Interviewer: The target is a Sigma-70-like protein from Actinomycetes, possibly just one domain of it, and the design is a 75-residue minibinder.

Target sequence: MDREHLIDRLPEGLATALRLDDAGQDHEVIATALGIPIESVPVLLEVANGKLTRLAAGDDAALVNEDCNDNTTGAR

Starting binder: PNPAIAAAIDLLRAVGRGRLKPKFTKRLVRFLLDAFERFERMPPPSPEERRAYRRARRIVERYRPILEEKLKELQ

A model of the two together, with the target as the first chain:
């Protein structure tokens, strides 16, 4: 599963932060977009990246169900 | 899909849903408008992308004039 599909499984704030970071925007832009203190951005990105890594590894994320019965279905 | 376009659409979708209330600074507004220009230059969507493309286009059409006006206010 590619990065964009994995990011779609994240809570909206985390997904937005990662996408802005991927777009090369600095932490000030990320903070203003999310309405959070700039000091929170590094931790937020760290949390977002950790969740992304767990999703990529196939861990049970409490907030996401992959919608596959197994890893090889290729279902929509 | 270009990360700038994806970020802009995702952010503005959250704004339209009331999930985020960003500070629309000059830097953020310029980023969003630049992402809209990139969106307009994209090739036609594949059949699988067509629904997502239409949703993104509605967001661009809704927010472009708002953001252009906001940019003028910030200058």
């Amino acid at each position: 599963m590619d990065r964009e599909h994995l990011i779609d499984r994240l809570p909206e704030g985390l997904a937005t932060a990662l996408r802005l970071d991927d777009a090369g925007q600095d932490h000030e832009v990320i903070a203003t977009a999310l309405g959070i203190p700039i000091e929170s951005v590094p931790v937020l990105l760290e949390v977002a990246n950790g969740k992304l890594t767990r999703l990529a590894a196939g861990d049970d994320a409490a907030l996401v169900n992959e919608d596959c019965n197994d890893n090889t279905t290729g279902a929509r | 899909p270009n990360p700038a376009i994806a970020a802009a659409i995702d952010l503005l979708r959250a704004v339209g849903r009331g999930r985020l209330k960003p500070k629309f600074t000059k830097r953020l507004v310029r980023f969003l408008l630049d992402a809209f220009e990139r969106f307009e230059r994209m090739p036609p969507p594949s059949p699988e992308e067509r629904r997502a493309y239409r949703r993104a286009r509605r967001i661009v059409e809704r927010y472009r004039p708002i953001l252009e006006e906001k940019l003028k206010e910030l200058q």

What is the site like?

Designer: It is mostly helical. The target's nonpolar Leu20, Ala23, Val29, Ala33 and Leu34 lie among threonines, the basic Arg19 and several acidic residues. All structures here, and the effects of every edit, are computed rather than measured.

Interviewer: Does Arg27→Ala, in the binder's second helix, make it less effective at binding?

Designer: Yes, it is predicted to be less effective. Arg27 forms salt bridges with the target's Asp26 and Glu28 and rests against Val29. Alanine has neither the charge nor the reach, which probably explains why the mutant cannot be placed reliably on the target.

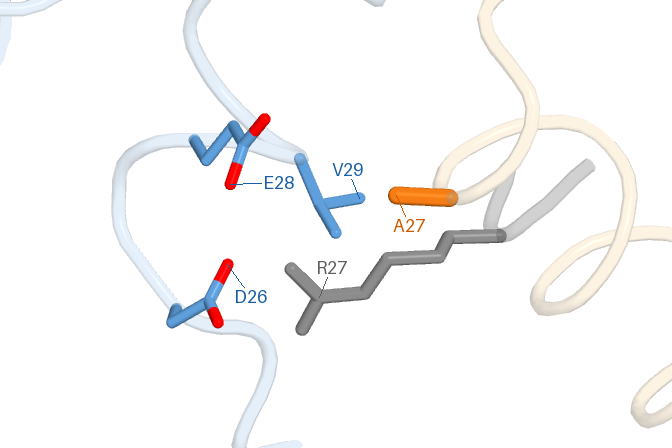
Arg27→Ala near target Asp26, Glu28 and Val29, with the old side chain gray, the new one orange and target residues blue. Here and below, any dashes link polar atoms that lie close in one sampled model; some don't hold up in repeat predictions, and the text doesn't count them.

Interviewer: How does Leu28→Ile, next door, affect recognition of the target?

Designer: Predicted recognition suffers. Leu28 sits against the target's Ala33, and with isoleucine the binding arrangement becomes uncertain. Both are hydrophobic and equal in size, so the fit seems to depend on shape: isoleucine branches closer to the backbone.

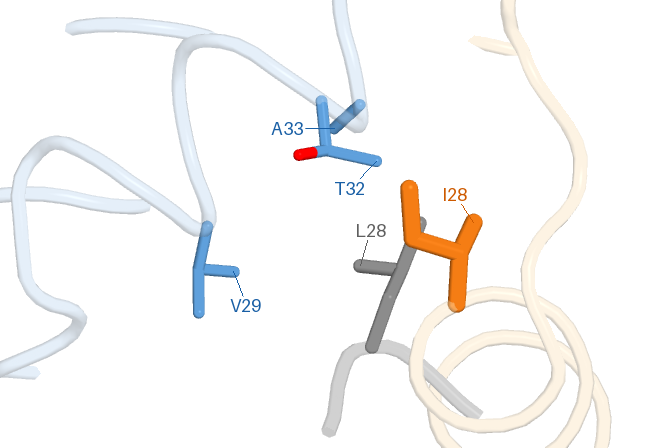
Leu28→Ile with target Val29, Thr32 and Ala33.

Interviewer: Does Thr25→Ser, in the loop before that helix, improve or worsen binding?

Designer: Neither; it looks neutral in the prediction. Thr25 leans on the target's Thr32, while serine only grazes it, so the missing methyl group apparently adds little. The starting design stays.

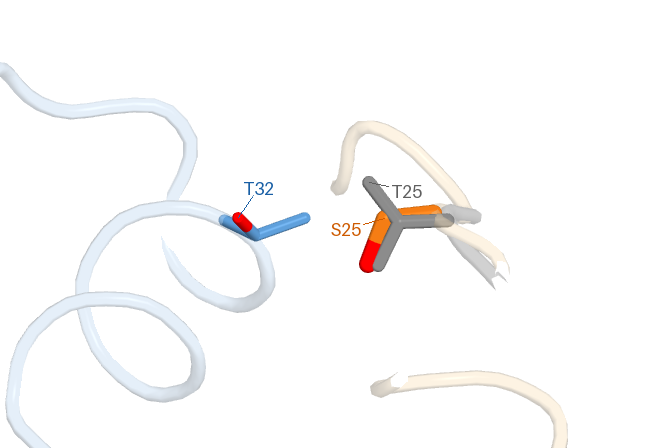
Thr25→Ser beside target Thr32.

Interviewer: What happens to affinity with Arg17→His, in the binder's first helix?

Designer: Predicted affinity holds steady. Neither side chain keeps a consistent contact with the target in this design, so there may be little to lose. The edit is not kept.

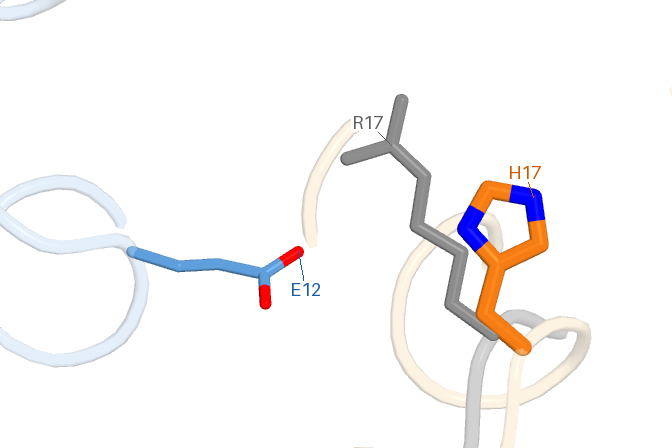
Arg17→His with target Glu12.

Interviewer: Does Leu28→Arg help or hurt?

Designer: It hurts predicted binding badly. Where leucine covers the target's Ala33, the mutant has no dependable fit. An alanine methyl group offers nothing to offset the likely cost of burying a long, charged side chain.

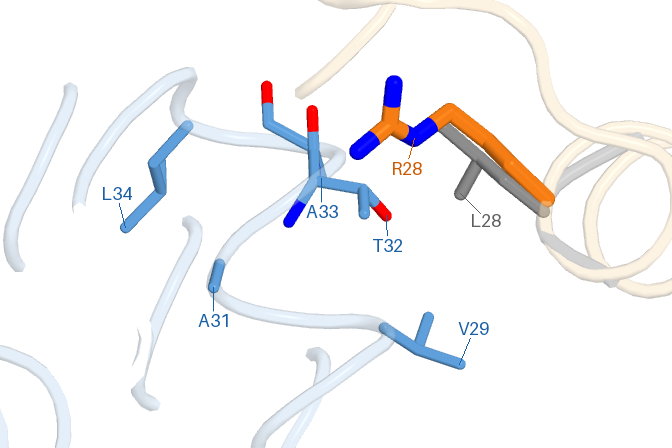
Leu28→Arg laid onto the earlier design's pose, near target Val29, Thr32, Ala33 and Leu34.

Interviewer: Assume Leu28→Lys instead. Is binding predicted to drop?

Designer: Yes, steeply, and again no clear complex emerges. Lysine is slimmer than arginine, but it presumably brings the same problem of a charge facing the target's nonpolar Ala33.

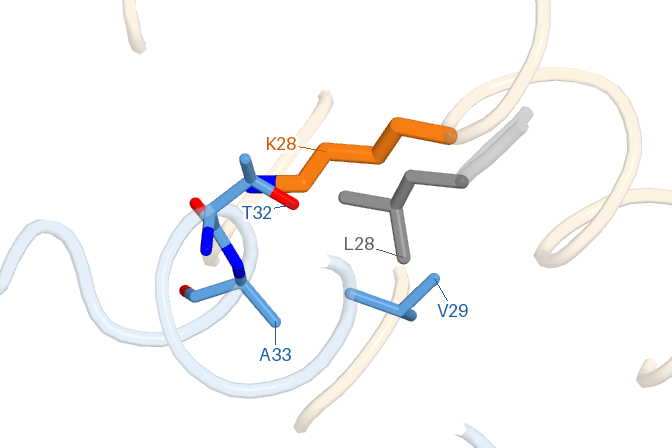
Leu28→Lys laid onto the earlier design's pose, with target Val29, Thr32 and Ala33.

Interviewer: Does Ala52→Phe, in the third helix, render the binder less effective?

Designer: No, it is predicted to bind more effectively, and this mutant becomes the best design so far. Neither residue touches the target consistently, so the contacts don't explain the gain. The larger ring might support the binder's own fold, but that is a guess.

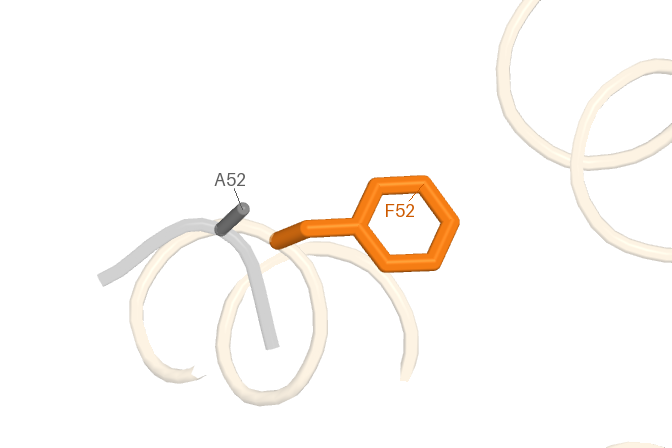
Ala52→Phe, with no target residue close enough to be drawn.

Interviewer: With Phe52 in place, what does Pro3→Asp do to recognition?

Designer: Modelled recognition suffers greatly. Pro3, early in the first helix, lies against the target's Asp22 and Ala23, whereas the mutant's placement is doubtful. Aspartate removes the nonpolar ring and may also be repelled by Asp22.

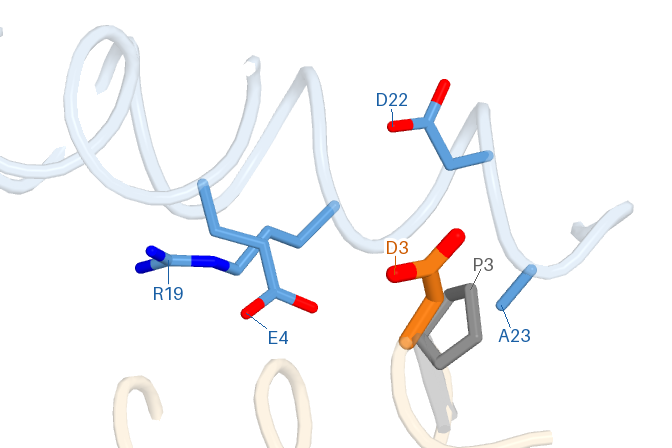
Pro3→Asp laid onto the earlier design's pose, near target Glu4, Arg19, Asp22 and Ala23.

Interviewer: Can you tell me whether Leu28→Thr improves or worsens binding?

Designer: It worsens predicted binding by a wide margin, leaving no convincing arrangement. Threonine is uncharged, so charge cannot be the whole story here. Taken with isoleucine, arginine and lysine, it suggests that the surface at the target's Ala33 favors both leucine's shape and its nonpolar character.

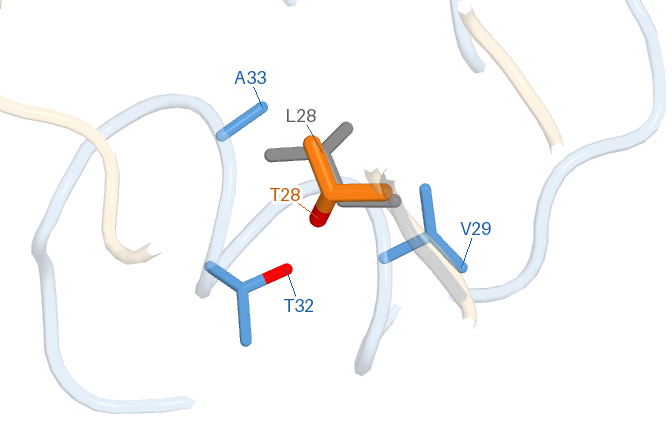
Leu28→Thr laid onto the earlier design's pose, beside target Val29, Thr32 and Ala33.

Interviewer: What happens to affinity when Leu20→Ser goes into the binder's loop?

Designer: Computed affinity falls sharply. The binder's Leu20 makes a hydrophobic contact with the target's Leu34. Serine is probably too small and polar to replace it, and the mutant has no well-defined position on the target.

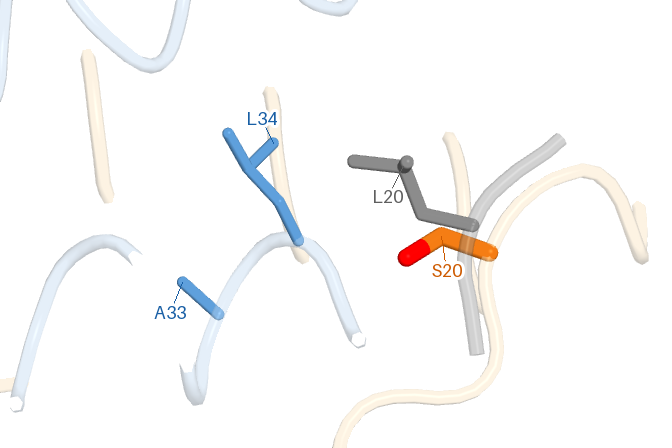
Leu20→Ser with target Ala33 and Leu34.

Interviewer: Do Leu11→Arg, Arg19→Glu and Leu28→Arg together help or hurt?

Designer: They hurt severely in the prediction, and the complex becomes uncertain. Beforehand, Leu11 in the first helix meets the target's Thr16 and Ala33, Leu28 shares Ala33, and the binder's loop residue Arg19 just brushes the target's Glu12. The edits put charges at nonpolar contacts and an acid near an acid. Leu28→Arg is already very damaging alone, so the other two cannot be judged from this.

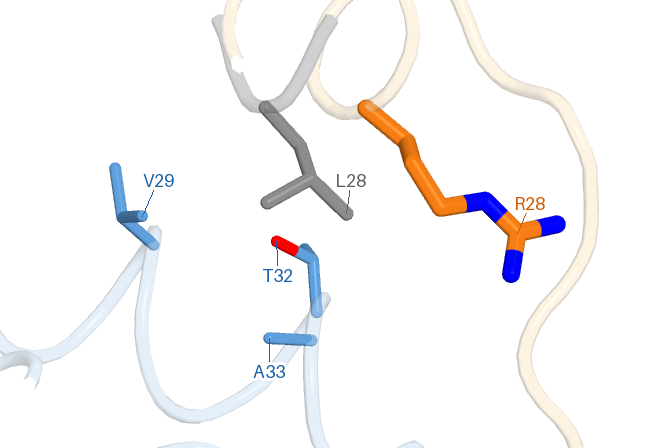
Leu28→Arg in the combined mutant, laid onto the earlier design's pose, with target Val29, Thr32 and Ala33.

Interviewer: Suppose Ala7→Lys enters the first helix. Is binding predicted to drop?

Designer: Yes, a long way. Ala7 tucks against the target's Arg19 and Leu20, and with lysine no reliable fit appears. A long side chain probably crowds that spot, while also bringing positive charge toward the arginine.

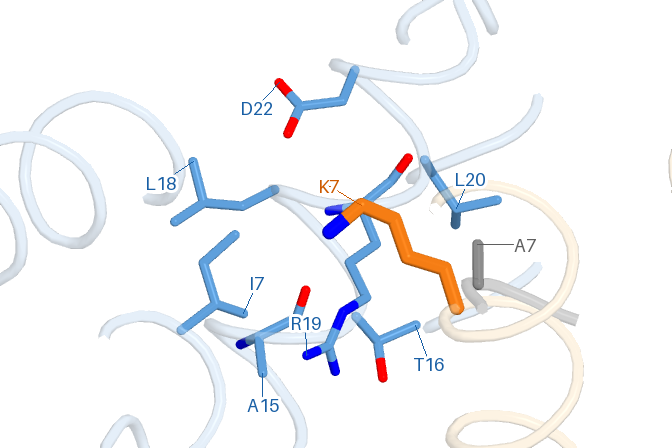
Ala7→Lys laid onto the earlier design's pose, among target residues including Thr16, Arg19 and Leu20.

Interviewer: Do Ala6→Leu in the first helix, plus Leu20→Ile and Lys21→Ile in the loop, make the binder less effective?

Designer: No, more effective by prediction, and all three carry into the best design so far. Ala6 only skims the target's Arg19, whereas Leu6 lies against its Glu4, which the binder's Pro1 stops touching. Ile20 preserves the hydrophobic contact with the target's Leu34. Lys21 has no regular partner, while Ile21 lightly touches the target's Leu34 and Gly35. The binder's Lys23 also settles against the target's Thr32. Since the edits arrive together, none can take the credit alone.

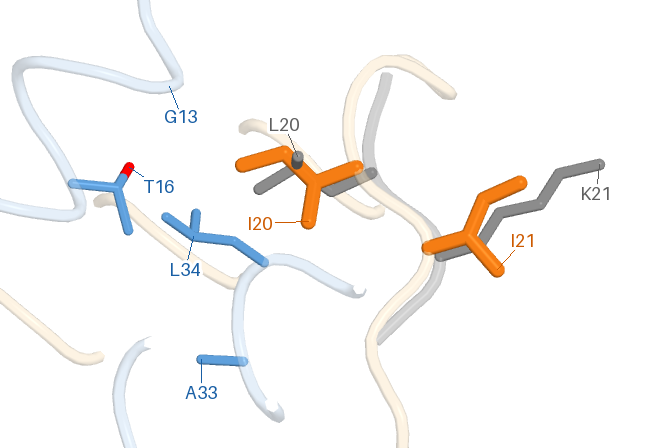
Leu20→Ile and Lys21→Ile with target Gly13, Thr16, Ala33 and Leu34.

Interviewer: How does following that with Leu6→Phe affect recognition?

Designer: Predicted recognition suffers heavily. Phenylalanine touches the target's Glu4 as leucine does, but a salt bridge that the binder's Arg17 now makes with the target's Glu12 disappears. The bulky ring may nudge the first helix, though the contacts only partly explain so large a loss.

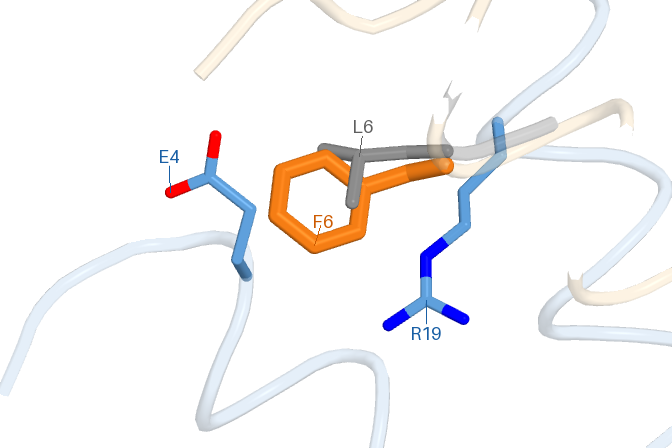
Leu6→Phe near target Glu4 and Arg19.

Interviewer: Does Asp10→Thr, a turn along that helix, improve or worsen binding?

Designer: It greatly improves predicted binding, making this mutant the best design so far. Asp10 rests on the target's Arg19 and forms a salt bridge with it. Thr10 still touches that arginine, trades the bridge for a hydrogen bond, and also meets the target's Ala15 and Thr16. The binder's Ile20 gains contact with Thr16 too. Threonine's methyl and hydroxyl groups seem to suit this partly nonpolar patch better than a full charge does.

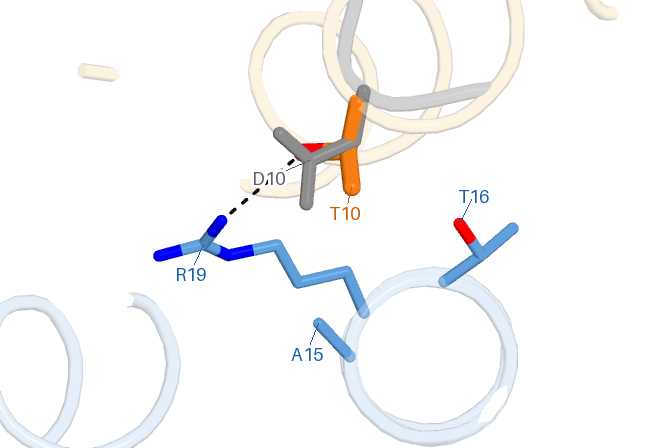
Asp10→Thr with target Ala15, Thr16 and Arg19.

Interviewer: What happens to affinity with Arg51→Tyr, in the third helix?

Designer: It is expected to hold steady. Neither arginine nor tyrosine has a lasting contact with the target there, which fits the lack of effect. Arg51 stays.

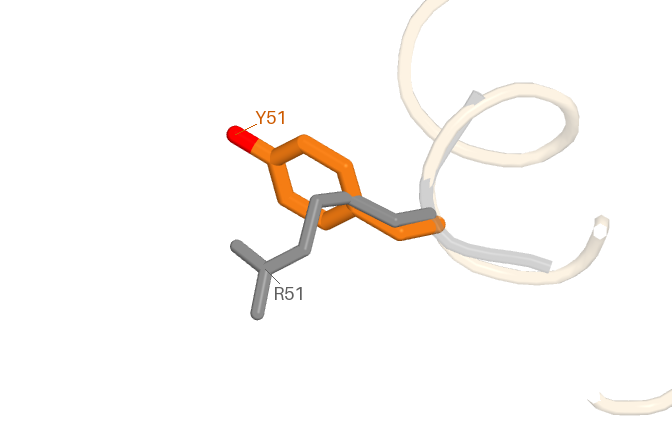
Arg51→Tyr, with no target residue near enough to be shown.

Interviewer: Does combining Arg51→Tyr with the loop edits Lys23→Ala and Thr25→Asp help or hurt?

Designer: It hurts modelled binding. Ala23 keeps the backbone hydrogen bond to the target's Thr32 but loses lysine's packing there. Asp25 touches Thr32 as threonine does, and the binder's Leu28 gains contact with it. Arg51→Tyr is neutral alone, so suspicion falls on the loop. Aspartate may be unwelcome near an acidic stretch of the target, but this mutant doesn't separate the two loop edits.

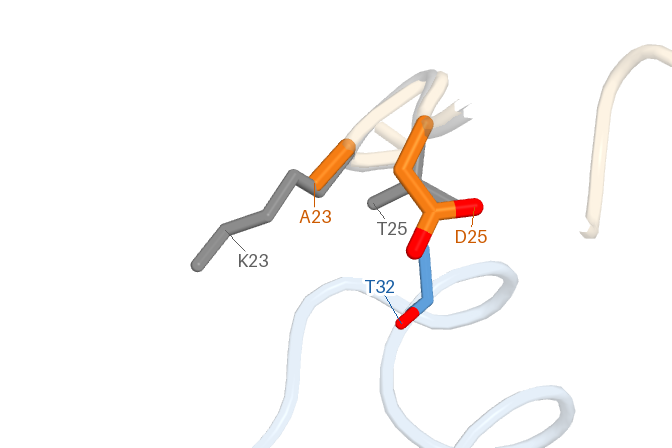
Lys23→Ala and Thr25→Asp beside target Thr32.

Interviewer: Assume Phe31→Trp in the second helix. Is binding predicted to drop?

Designer: Yes, it is predicted to drop. Phe31 lies across the target's Leu20, Ala23 and Gln25, and tryptophan loses Ala23. The binder's Thr10 also leaves the target's Ala15, although Leu6 picks up the target's Arg19. The larger ring appears to shift how the binder sits.

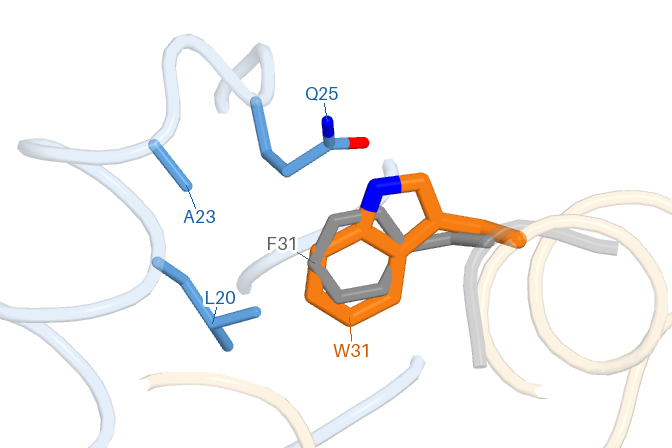
Phe31→Trp with target Leu20, Ala23 and Gln25.

Interviewer: Does Lys23→Ala, with Glu37→Arg and Arg38→Glu in the second helix, render the binder less effective?

Designer: No, it is predicted to be about equally effective, and the edits are not kept. Here Ala23 retains both the backbone hydrogen bond and the packing with the target's Thr32. Binder positions 37 and 38 have no persistent target contact before or after. Lysine's side chain thus looks dispensable, which points tentatively to Thr25→Asp in the earlier combination.

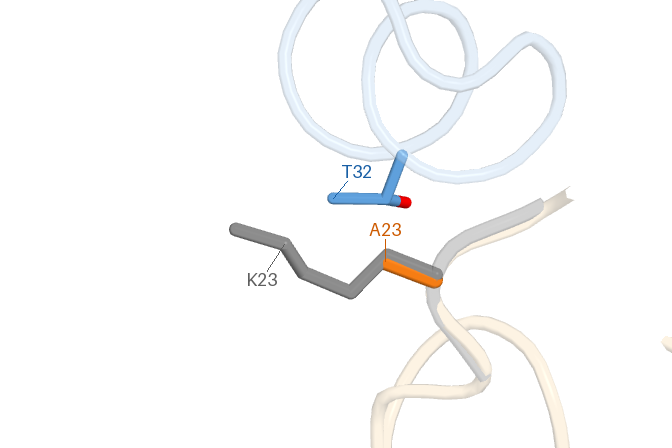
Lys23→Ala beside target Thr32.

Interviewer: Which design is best overall?

Designer: The one carrying Ala6→Leu, Asp10→Thr, Leu20→Ile, Lys21→Ile and Ala52→Phe. It is predicted to bind far better than the start, with a confidently modelled interface.

Its sequence: PNPAILAAITLLRAVGRGRIIPKFTKRLVRFLLDAFERFERMPPPSPEERRFYRRARRIVERYRPILEEKLKELQ

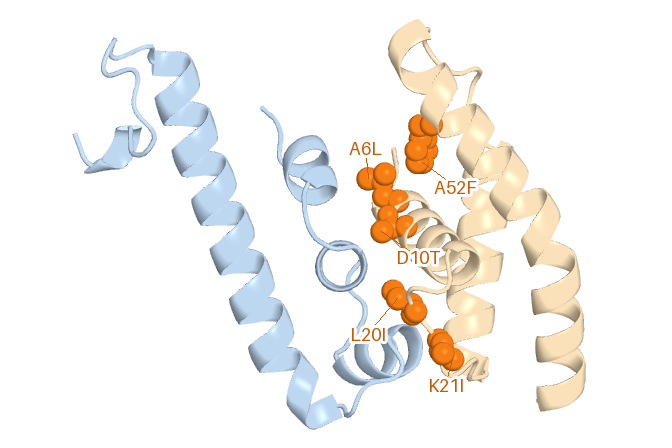
The whole final complex, with the target pale blue, the binder pale orange and side chains that differ from the start as orange spheres.

Interviewer: So what does this target want from a binder?

Designer: The predictions favor closely fitted nonpolar contacts from the first two helices and the loop between them. That means leucine at binder position 28 against the target's Ala33, leucine or isoleucine at 20 against its Leu34, and phenylalanine at 31 over its Leu20 and Ala23. Along the first helix, they favor proline at 3, leucine over phenylalanine at 6, a small alanine at 7, and threonine at 10 to pack and hydrogen-bond with the target's Arg19. The binder's Leu11 belongs to this surface too, though it is never changed alone.

Around those contacts, they favor the binder's Arg27 pairing with the target's Asp26 and Glu28. Binder Arg13, Arg17 and Arg19 pair with the target's Glu12 in the final model, but their individual worth is unproven, and position 23 seems to work through its backbone. Phe52 is favored for reasons the interface doesn't reveal.

What the predictions disfavor is aspartate at 3, lysine at 7, serine at 20, alanine at 27, bulkier rings at 6 and 31, possibly an acid at 25, and every replacement tried for Leu28, even isoleucine.